Target, a thiamine-binding protein domain-containing protein from Bacteroidota: MVLHVQAYYILRFQVNLRIKMNISAQIQFIPLHATEPMAQVDTAIELIENSGLTYEVGPFGTSVEGPKIQVQSLIDQLLSLNTCEEFLLNVQYHIGENRLSNEEKVAKFR

Starting nanobody, numbered sequentially rather than by an antibody scheme: QWQLVESGGGLVQAGGSLRLSCTASGFNIAAYFLGWYRQTAGNEREWVALIEGITDTYYADSVKGRFTISRDNAKNTVYLQMNSLKPEDTAVYYCTAEGVNLKTGDIEYYWGQGTPVTVSS

Folding the sequences together gives this model.
């Protein structure tokens, strides 16, 4: 009983660290052969805005930051967009224990 | 409205099997770690199983080798396959979803109402 309970609390601690681990992604959604490509880009950006993740829309895509599972869920939703028949999706991830946040990366230039 | 609804519980003989399902509405389970807990009368809820992402699974020692947790994100559903059931497995089983509240940074737990399982000898 006691060892069993202690093993669970060790697992819980490790799970809590992993569930809270933030990552960054730079996302670029590029419609191909679309009748209204800017409308498709706007749809992708709206999905990012509605995710609740920290984000910034830039001229070459949109950066996001948040817990890994939620960033991954956003990417899956973008891949599943059925309003655009063909597109490129570029995603650059920044992952790591010593990762600077998106804000920290740019703070000295703002 | 966000809900988790368990189903598949019931009465089963020792040595038998049951498959519990838990379907989410109002949110997407893909963004969450998912788990199962159980509770007998007068006791605290006991952790049973956890699934992180798609394939990383963990089990309490009392169920390891007999129970399997899985998820189907397309159906917004998490499962608990319970084999080789024992009378000691008799409990109300609850599914959970665990996620970070993006406004507070805290881990939040969402719980179902529970589904009773009785294992007769």

All structures and binding effects here were model predictions, and experiments might show otherwise.

## Mutant 1: A31 and Y109

The first changes were A31->F and Y109->E. A31, in CDR1, grazed target I69, Q70 and S73, while Y109, in CDR3, lay against target R12 and hydrogen-bonded to it. With this pair, the binder was predicted to hold the target far more loosely, so the starting design remained the baseline. No reliable pose emerged to show which change was responsible.

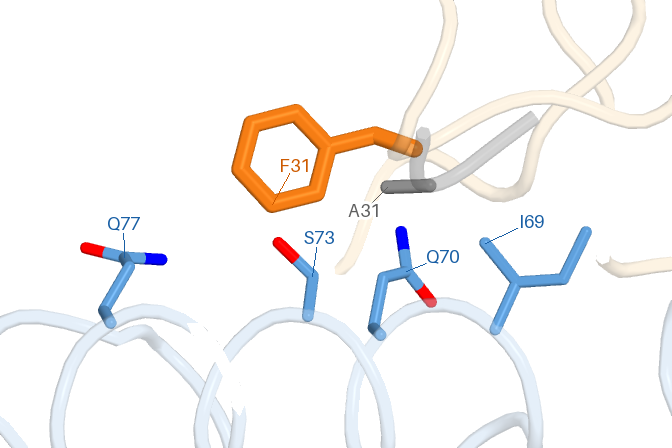
A31->F near target I69, Q70, S73 and Q77, with the old side chain gray, the new one orange and target residues blue. These views use one predicted model apiece and draw its polar contacts as dashes; only those that persist from model to model count as bonds in the text.

## Mutant 2: L50 and Y109

L50->I altered a CDR2 contact with target V15, and Y109->T removed the ring beside target R12. The pair appeared to improve predicted binding and became the baseline.

I50 still met V15, while T109 had no lasting contact. Binder F33, Y58 and E98 gained packing against target R18, V15 and I19, respectively, and hydrogen bonds from binder Y37 to target Y8 and binder D61 to target H4 disappeared. The binder may have settled more snugly along the helix, though neither change could be credited alone.

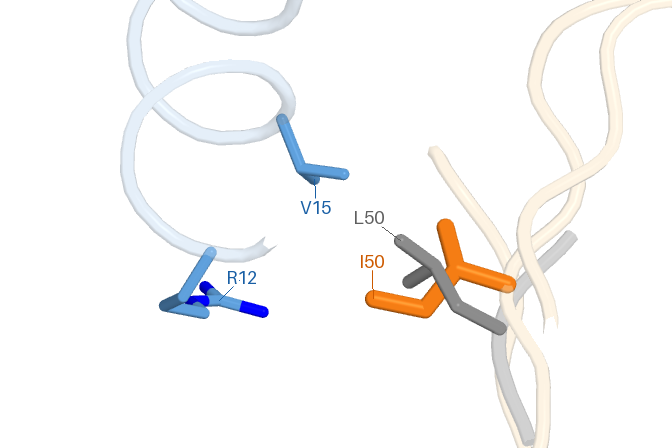
L50->I beside target R12 and V15.

## Mutant 3: Y32 and G105

Y32->F and G105->T changed residues that only brushed target I69 and K20, respectively. The modelled binder engaged the target about as before, and the baseline was kept. Both new residues stayed at the margin, suggesting that the tyrosine hydroxyl mattered little and that position 105 had room for a small side chain.

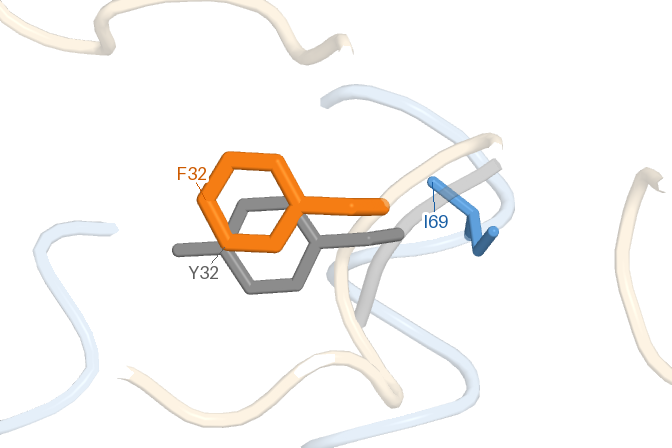
Y32->F beside target I69.

## Mutant 4: Y58 and V100

Y58->P replaced a CDR2 ring resting on target L11 and V15. V100->Q replaced a CDR3 residue that touched target I19, K20 and P67 and made a backbone hydrogen bond to target Q70. The model said the pair strengthened the interface, and both changes joined the baseline.

P58 kept only L11, and Q100 kept P67 and the backbone bond. Binder E98 also lost target I19, so the contacts did not explain the gain. Proline might have stiffened the backbone, or glutamine might have suited a partly exposed site.

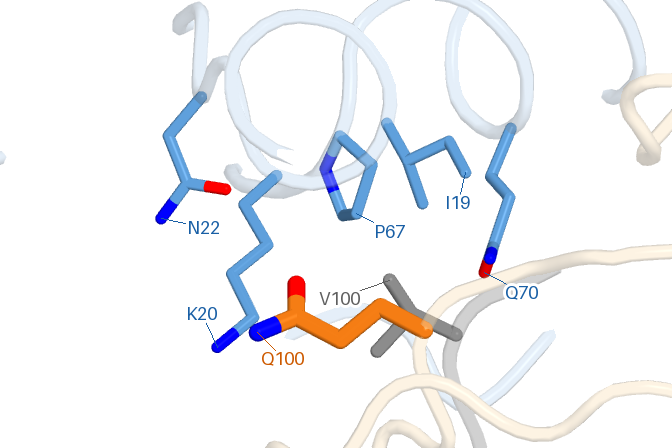
V100->Q among target I19, K20, N22, P67 and Q70.

## Mutant 5: A31 and Q100

A31->F enlarged the alanine near target I69, Q70 and S73, while Q100->V restored valine at the contact with target P67 and Q70. For this combination, predicted binding was much looser.

F31 reached target Q72, S73 and D76, and V100 recovered target I19 and K20, but binder I50 lost target V15. Since valine had served in earlier baselines, bulk at 31 shifting the binder was a plausible cause, though not an isolated one.

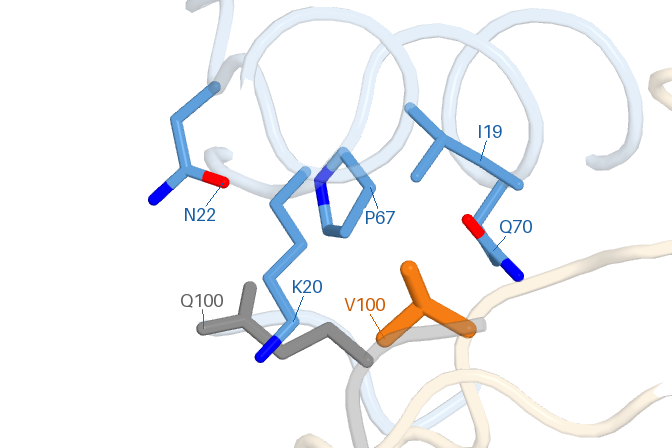
Q100->V among target I19, K20, N22, P67 and Q70.

## Mutant 6: Q100 and I107

Q100->F and I107->Y put rings into CDR3, where Q100 had met target P67 and Q70 and I107 had nestled against target N16, I19 and K20. The changes appeared to impair modelled binding severely. The binder could not be placed with confidence, perhaps because the rings crowded the same patch.

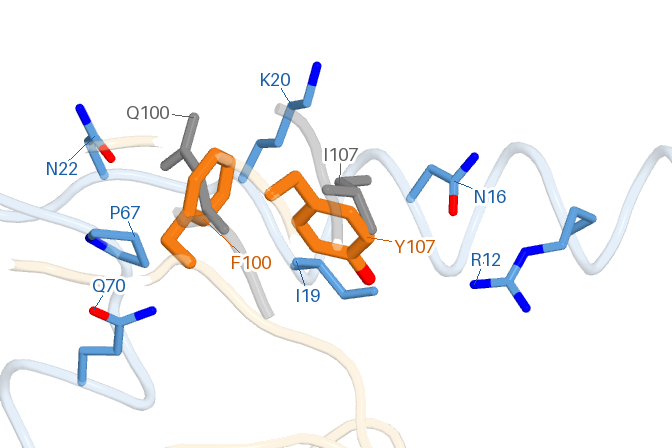
Q100->F and I107->Y laid onto the baseline pose, with target R12, N16, I19, K20, N22, P67 and Q70.

## Mutant 7: E98 and Q100

E98->M removed the acid that formed a salt bridge with target R12, and Q100->Y put a ring by target P67 and Q70. The binder was now expected to bind far less readily. Its pose was uncertain, but methionine could not replace the charge pair, and tyrosine may have been too bulky.

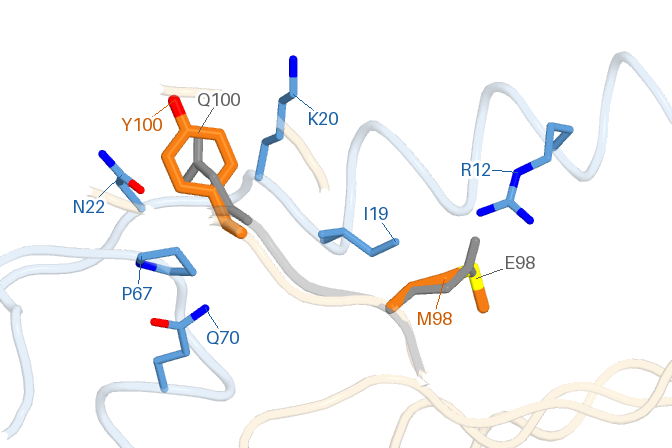
Q100->Y and E98->M laid onto the baseline pose, with target R12, I19, K20, N22, P67 and Q70.

## Mutant 8: A31 and F33

A31->L added bulk near target I69, Q70 and S73. F33->Y added a hydroxyl to the CDR1 ring seated among target V15, R18, I19 and I69. The model indicated a greatly weakened interface and gave no dependable pose. Burying a hydroxyl in that largely nonpolar site could have been costly, as could crowding at 31.

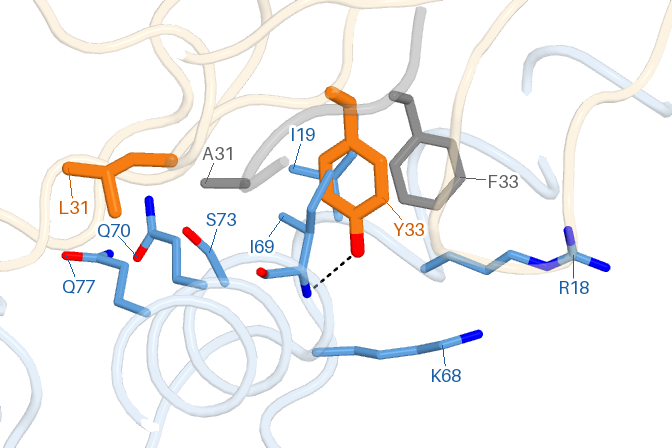
F33->Y and A31->L with target R18, I19, K68, I69, Q70, S73 and Q77.

## Mutant 9: N28 and Q100

N28->Y changed a CDR1 residue that skimmed target S73 and Q77, and Q100->L changed the contact with target P67 and Q70. Here the prediction was for far looser binding. No trustworthy pose was available to explain it, though branched, nonpolar leucine may have fitted less well than flexible glutamine.

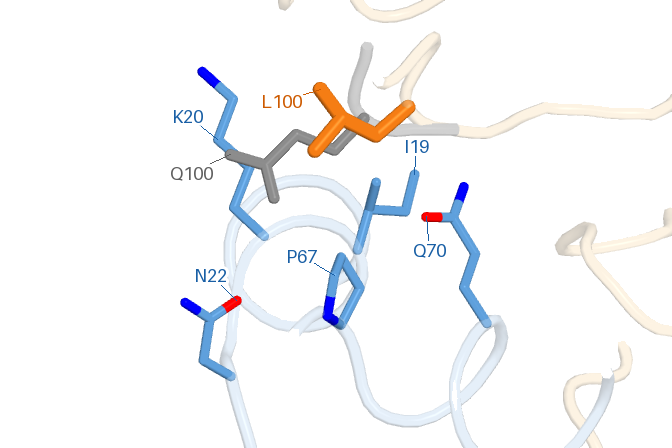
Q100->L among target I19, K20, N22, P67 and Q70.

## Mutant 10: F33 and L102

F33->V shortened the side chain spanning target V15, R18, I19 and I69, and L102->V shortened the one lying on target G52, L53, P67 and Q70. Together they appeared to impair computed binding sharply. No clear pose resulted, and valine probably lacked the reach to fill one or both sites.

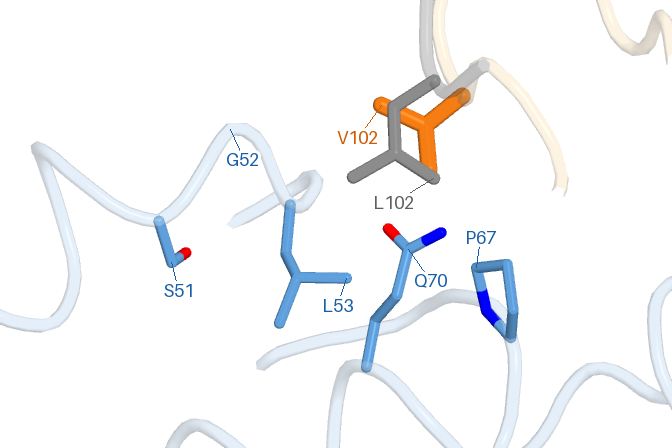
L102->V beside target S51, G52, L53, P67 and Q70.

## Mutant 11: Q100 and I107

Q100->L, at target P67 and Q70, was paired with I107->F, at target N16, I19 and K20. The binder now bound much less readily in the model, with its placement unresolved. Both replacements were hydrophobic, which suggested that this patch depended on shape as well as nonpolar surface.

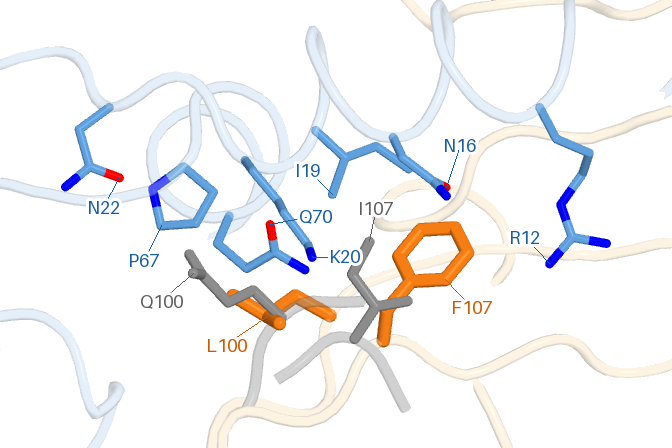
Q100->L and I107->F with target R12, N16, I19, K20, N22, P67 and Q70.

## Mutant 12: A31 and D56

A31->Y enlarged the residue bordering target I69, Q70 and S73, and D56->N neutralized a CDR2 acid paired with target R18. According to the model, the interface weakened greatly.

Y31 leaned on S73 and hydrogen-bonded to target D76, while N56 hardly reached R18. The lost salt bridge may have outweighed the new contacts, or the large residue at 31 may itself have been a burden.

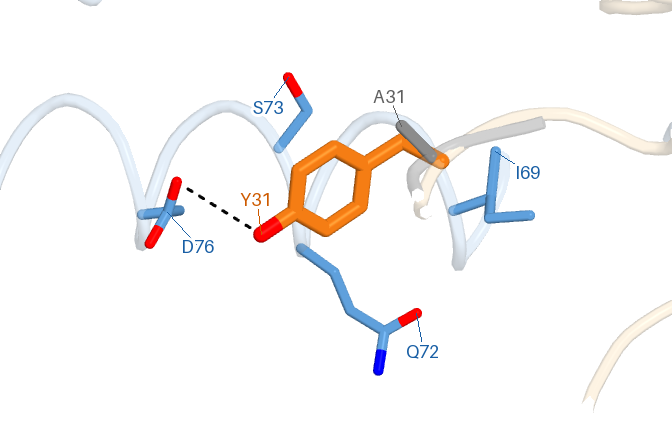
A31->Y with target I69, Q72, S73 and D76, the old binder laid onto the new pose.

## Mutant 13: E52 and G105

E52->K reversed the charge of the other CDR2 acid bridging to target R18, and G105->D added an acid where glycine had grazed target K20. Predicted binding for this pair was far looser, without a credible pose. Repulsion between the new lysine and R18 was a likely contributor, though the effect of D105 could not be separated.

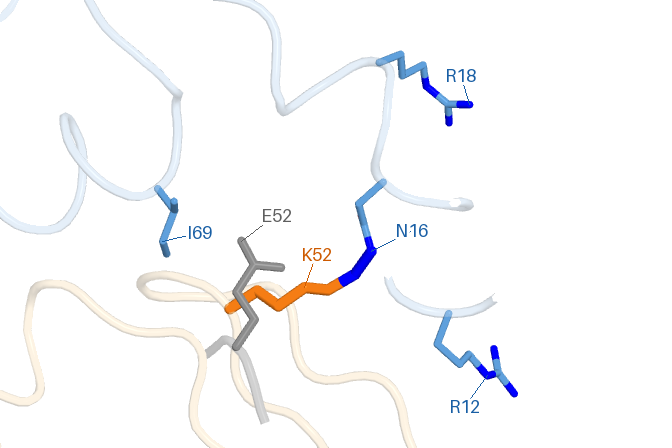
E52->K with target R12, N16, R18 and I69.

## Mutant 14: N28 and I107

N28->V altered a faint contact with target S73 and Q77, and I107->D put a charge where isoleucine had covered target N16, I19 and K20. The changes appeared to damage predicted binding badly, leaving no reliable pose. Even with K20 nearby, aspartate probably could not make up for nonpolar packing against I19.

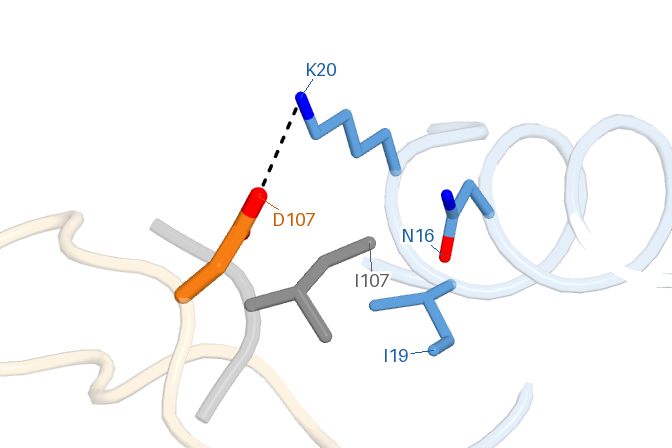
I107->D beside target N16, I19 and K20.

## Mutant 15: D56 and E98

D56->G removed a salt-bridge partner of target R18, and E98->D shortened the partner of target R12. The binder was now predicted to engage far less readily.

G56 had no stable contact, while D98 kept its bridge and touched target I19. Binder E52, I54 and T109 gained contacts with target R18, Q72 and R12, respectively, but binder W47, I50 and P58 lost target Y8, V15 and L11. This suggested a tilt away from the helix's hydrophobic face.

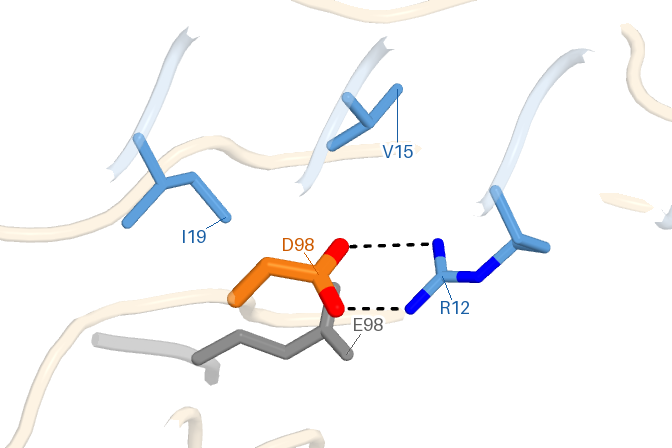
E98->D with target R12, V15 and I19.

## Mutant 16: A30 and Y32

A30->K and Y32->N changed CDR1 residues that lightly touched target I69 and, for A30, target S73. The model reported a much weaker interface and no convincing pose. Such slight contacts did not explain the drop, although the Y32 ring might have supported the loop's shape.

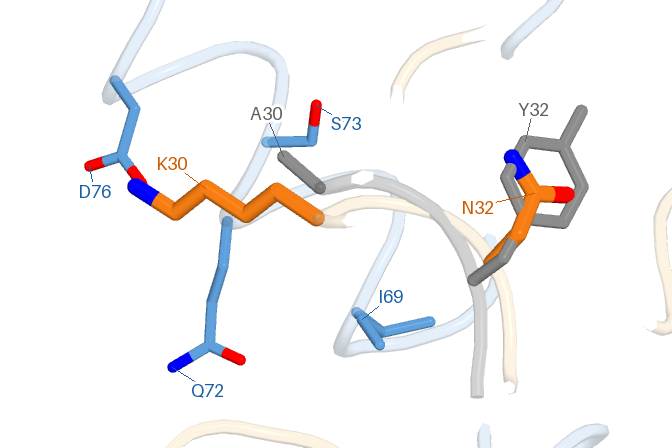
A30->K and Y32->N laid onto the baseline pose, with target I69, Q72, S73 and D76.

## Mutant 17: N28 and I50

N28->Y, at the fringe near target S73 and Q77, accompanied I50->D, at the contact with target V15. With these changes, computed binding was much looser.

Y28 settled against S73 and Q77, and D50 traded V15 for a salt bridge with target R12. That bridge may have been poor compensation for placing a charge at a hydrophobic contact.

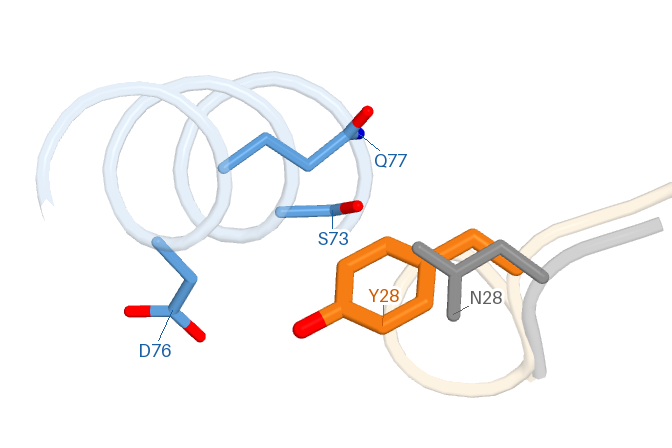
N28->Y beside target S73, D76 and Q77.

## Mutant 18: A30 and D56

A30->L enlarged a residue skirting target I69 and S73, and D56->R reversed a charge paired with target R18. The pair appeared to impair predicted binding.

L30 reached target D76, R56 lay against R18, and binder I50 lost target V15. Like charges probably carried a cost. The drop was smaller than in the mutants with N56 or G56, perhaps because arginine retained packing, but the accompanying changes also differed.

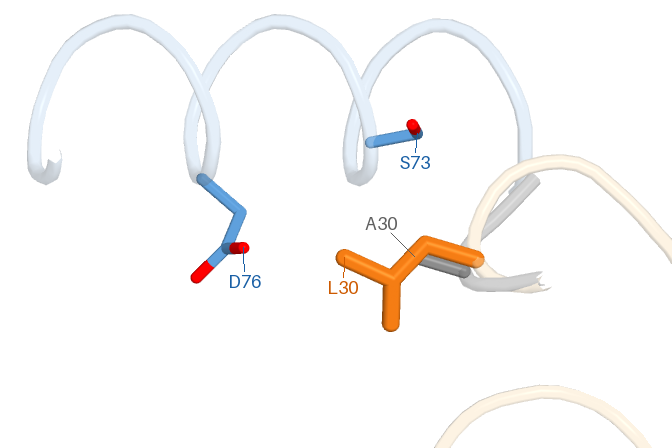
A30->L beside target S73 and D76.

## Mutant 19: F33 and Q100

F33->V removed the ring among target V15, R18, I19 and I69, and Q100->V altered the contact with target P67 and Q70. The modelled binder now bound far less readily.

V33 kept only I19, and binder I50 lost V15. V100 held its backbone bond and regained target I19 and K20, so the space left by the ring seemed the likelier cause.

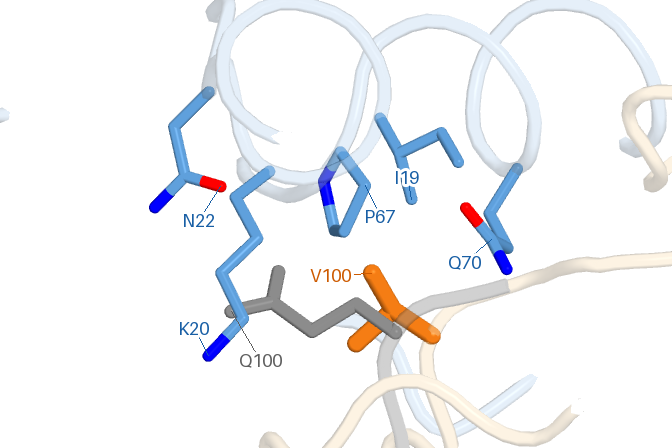
Q100->V among target I19, K20, N22, P67 and Q70.

## Overall best design

Mutant 4 was the best, carrying L50->I, Y58->P, V100->Q and Y109->T. It was predicted to bind far better than the start, with moderate confidence in its interface.

Final sequence: QWQLVESGGGLVQAGGSLRLSCTASGFNIAAYFLGWYRQTAGNEREWVAIIEGITDTPYADSVKGRFTISRDNAKNTVYLQMNSLKPEDTAVYYCTAEGQNLKTGDIETYWGQGTPVTVSS

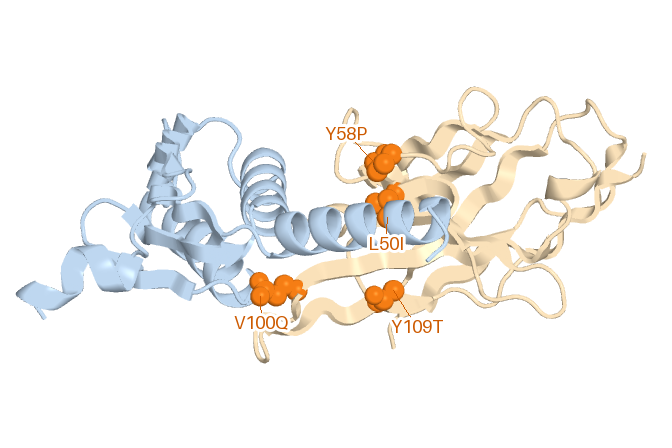
The final complex, with the target pale blue, the binder pale orange and side chains that differ from the start as orange spheres.

## What the predictions favored

Because changes came in pairs, preferences at single positions remained inferences. The predictions favored nonpolar cover for the target helix bearing Y8, L11, V15 and I19, supplied by binder Y37, W47, P58, I50, F33 and I107. They also favored acids facing its arginines: binder E98 at target R12, helped by a hydrogen bond from Y37, and binder E52 and D56 at target R18. Around target P67 and Q70, the preferred binder residues were glutamine at 100, with its backbone hydrogen bond, and leucine at 102. Position 109 did not need a ring.

The predictions argued against bulk at binder 31, rings at 100 or 107, leucine at 100, replacing F33, putting charge at 50 or 107, and removing or reversing the acids. Extra CDR1 contacts along target Q72 to Q77 arose only in mutants with weaker predicted binding, so preserving the central packing and salt bridges looked more valuable than extending the rim.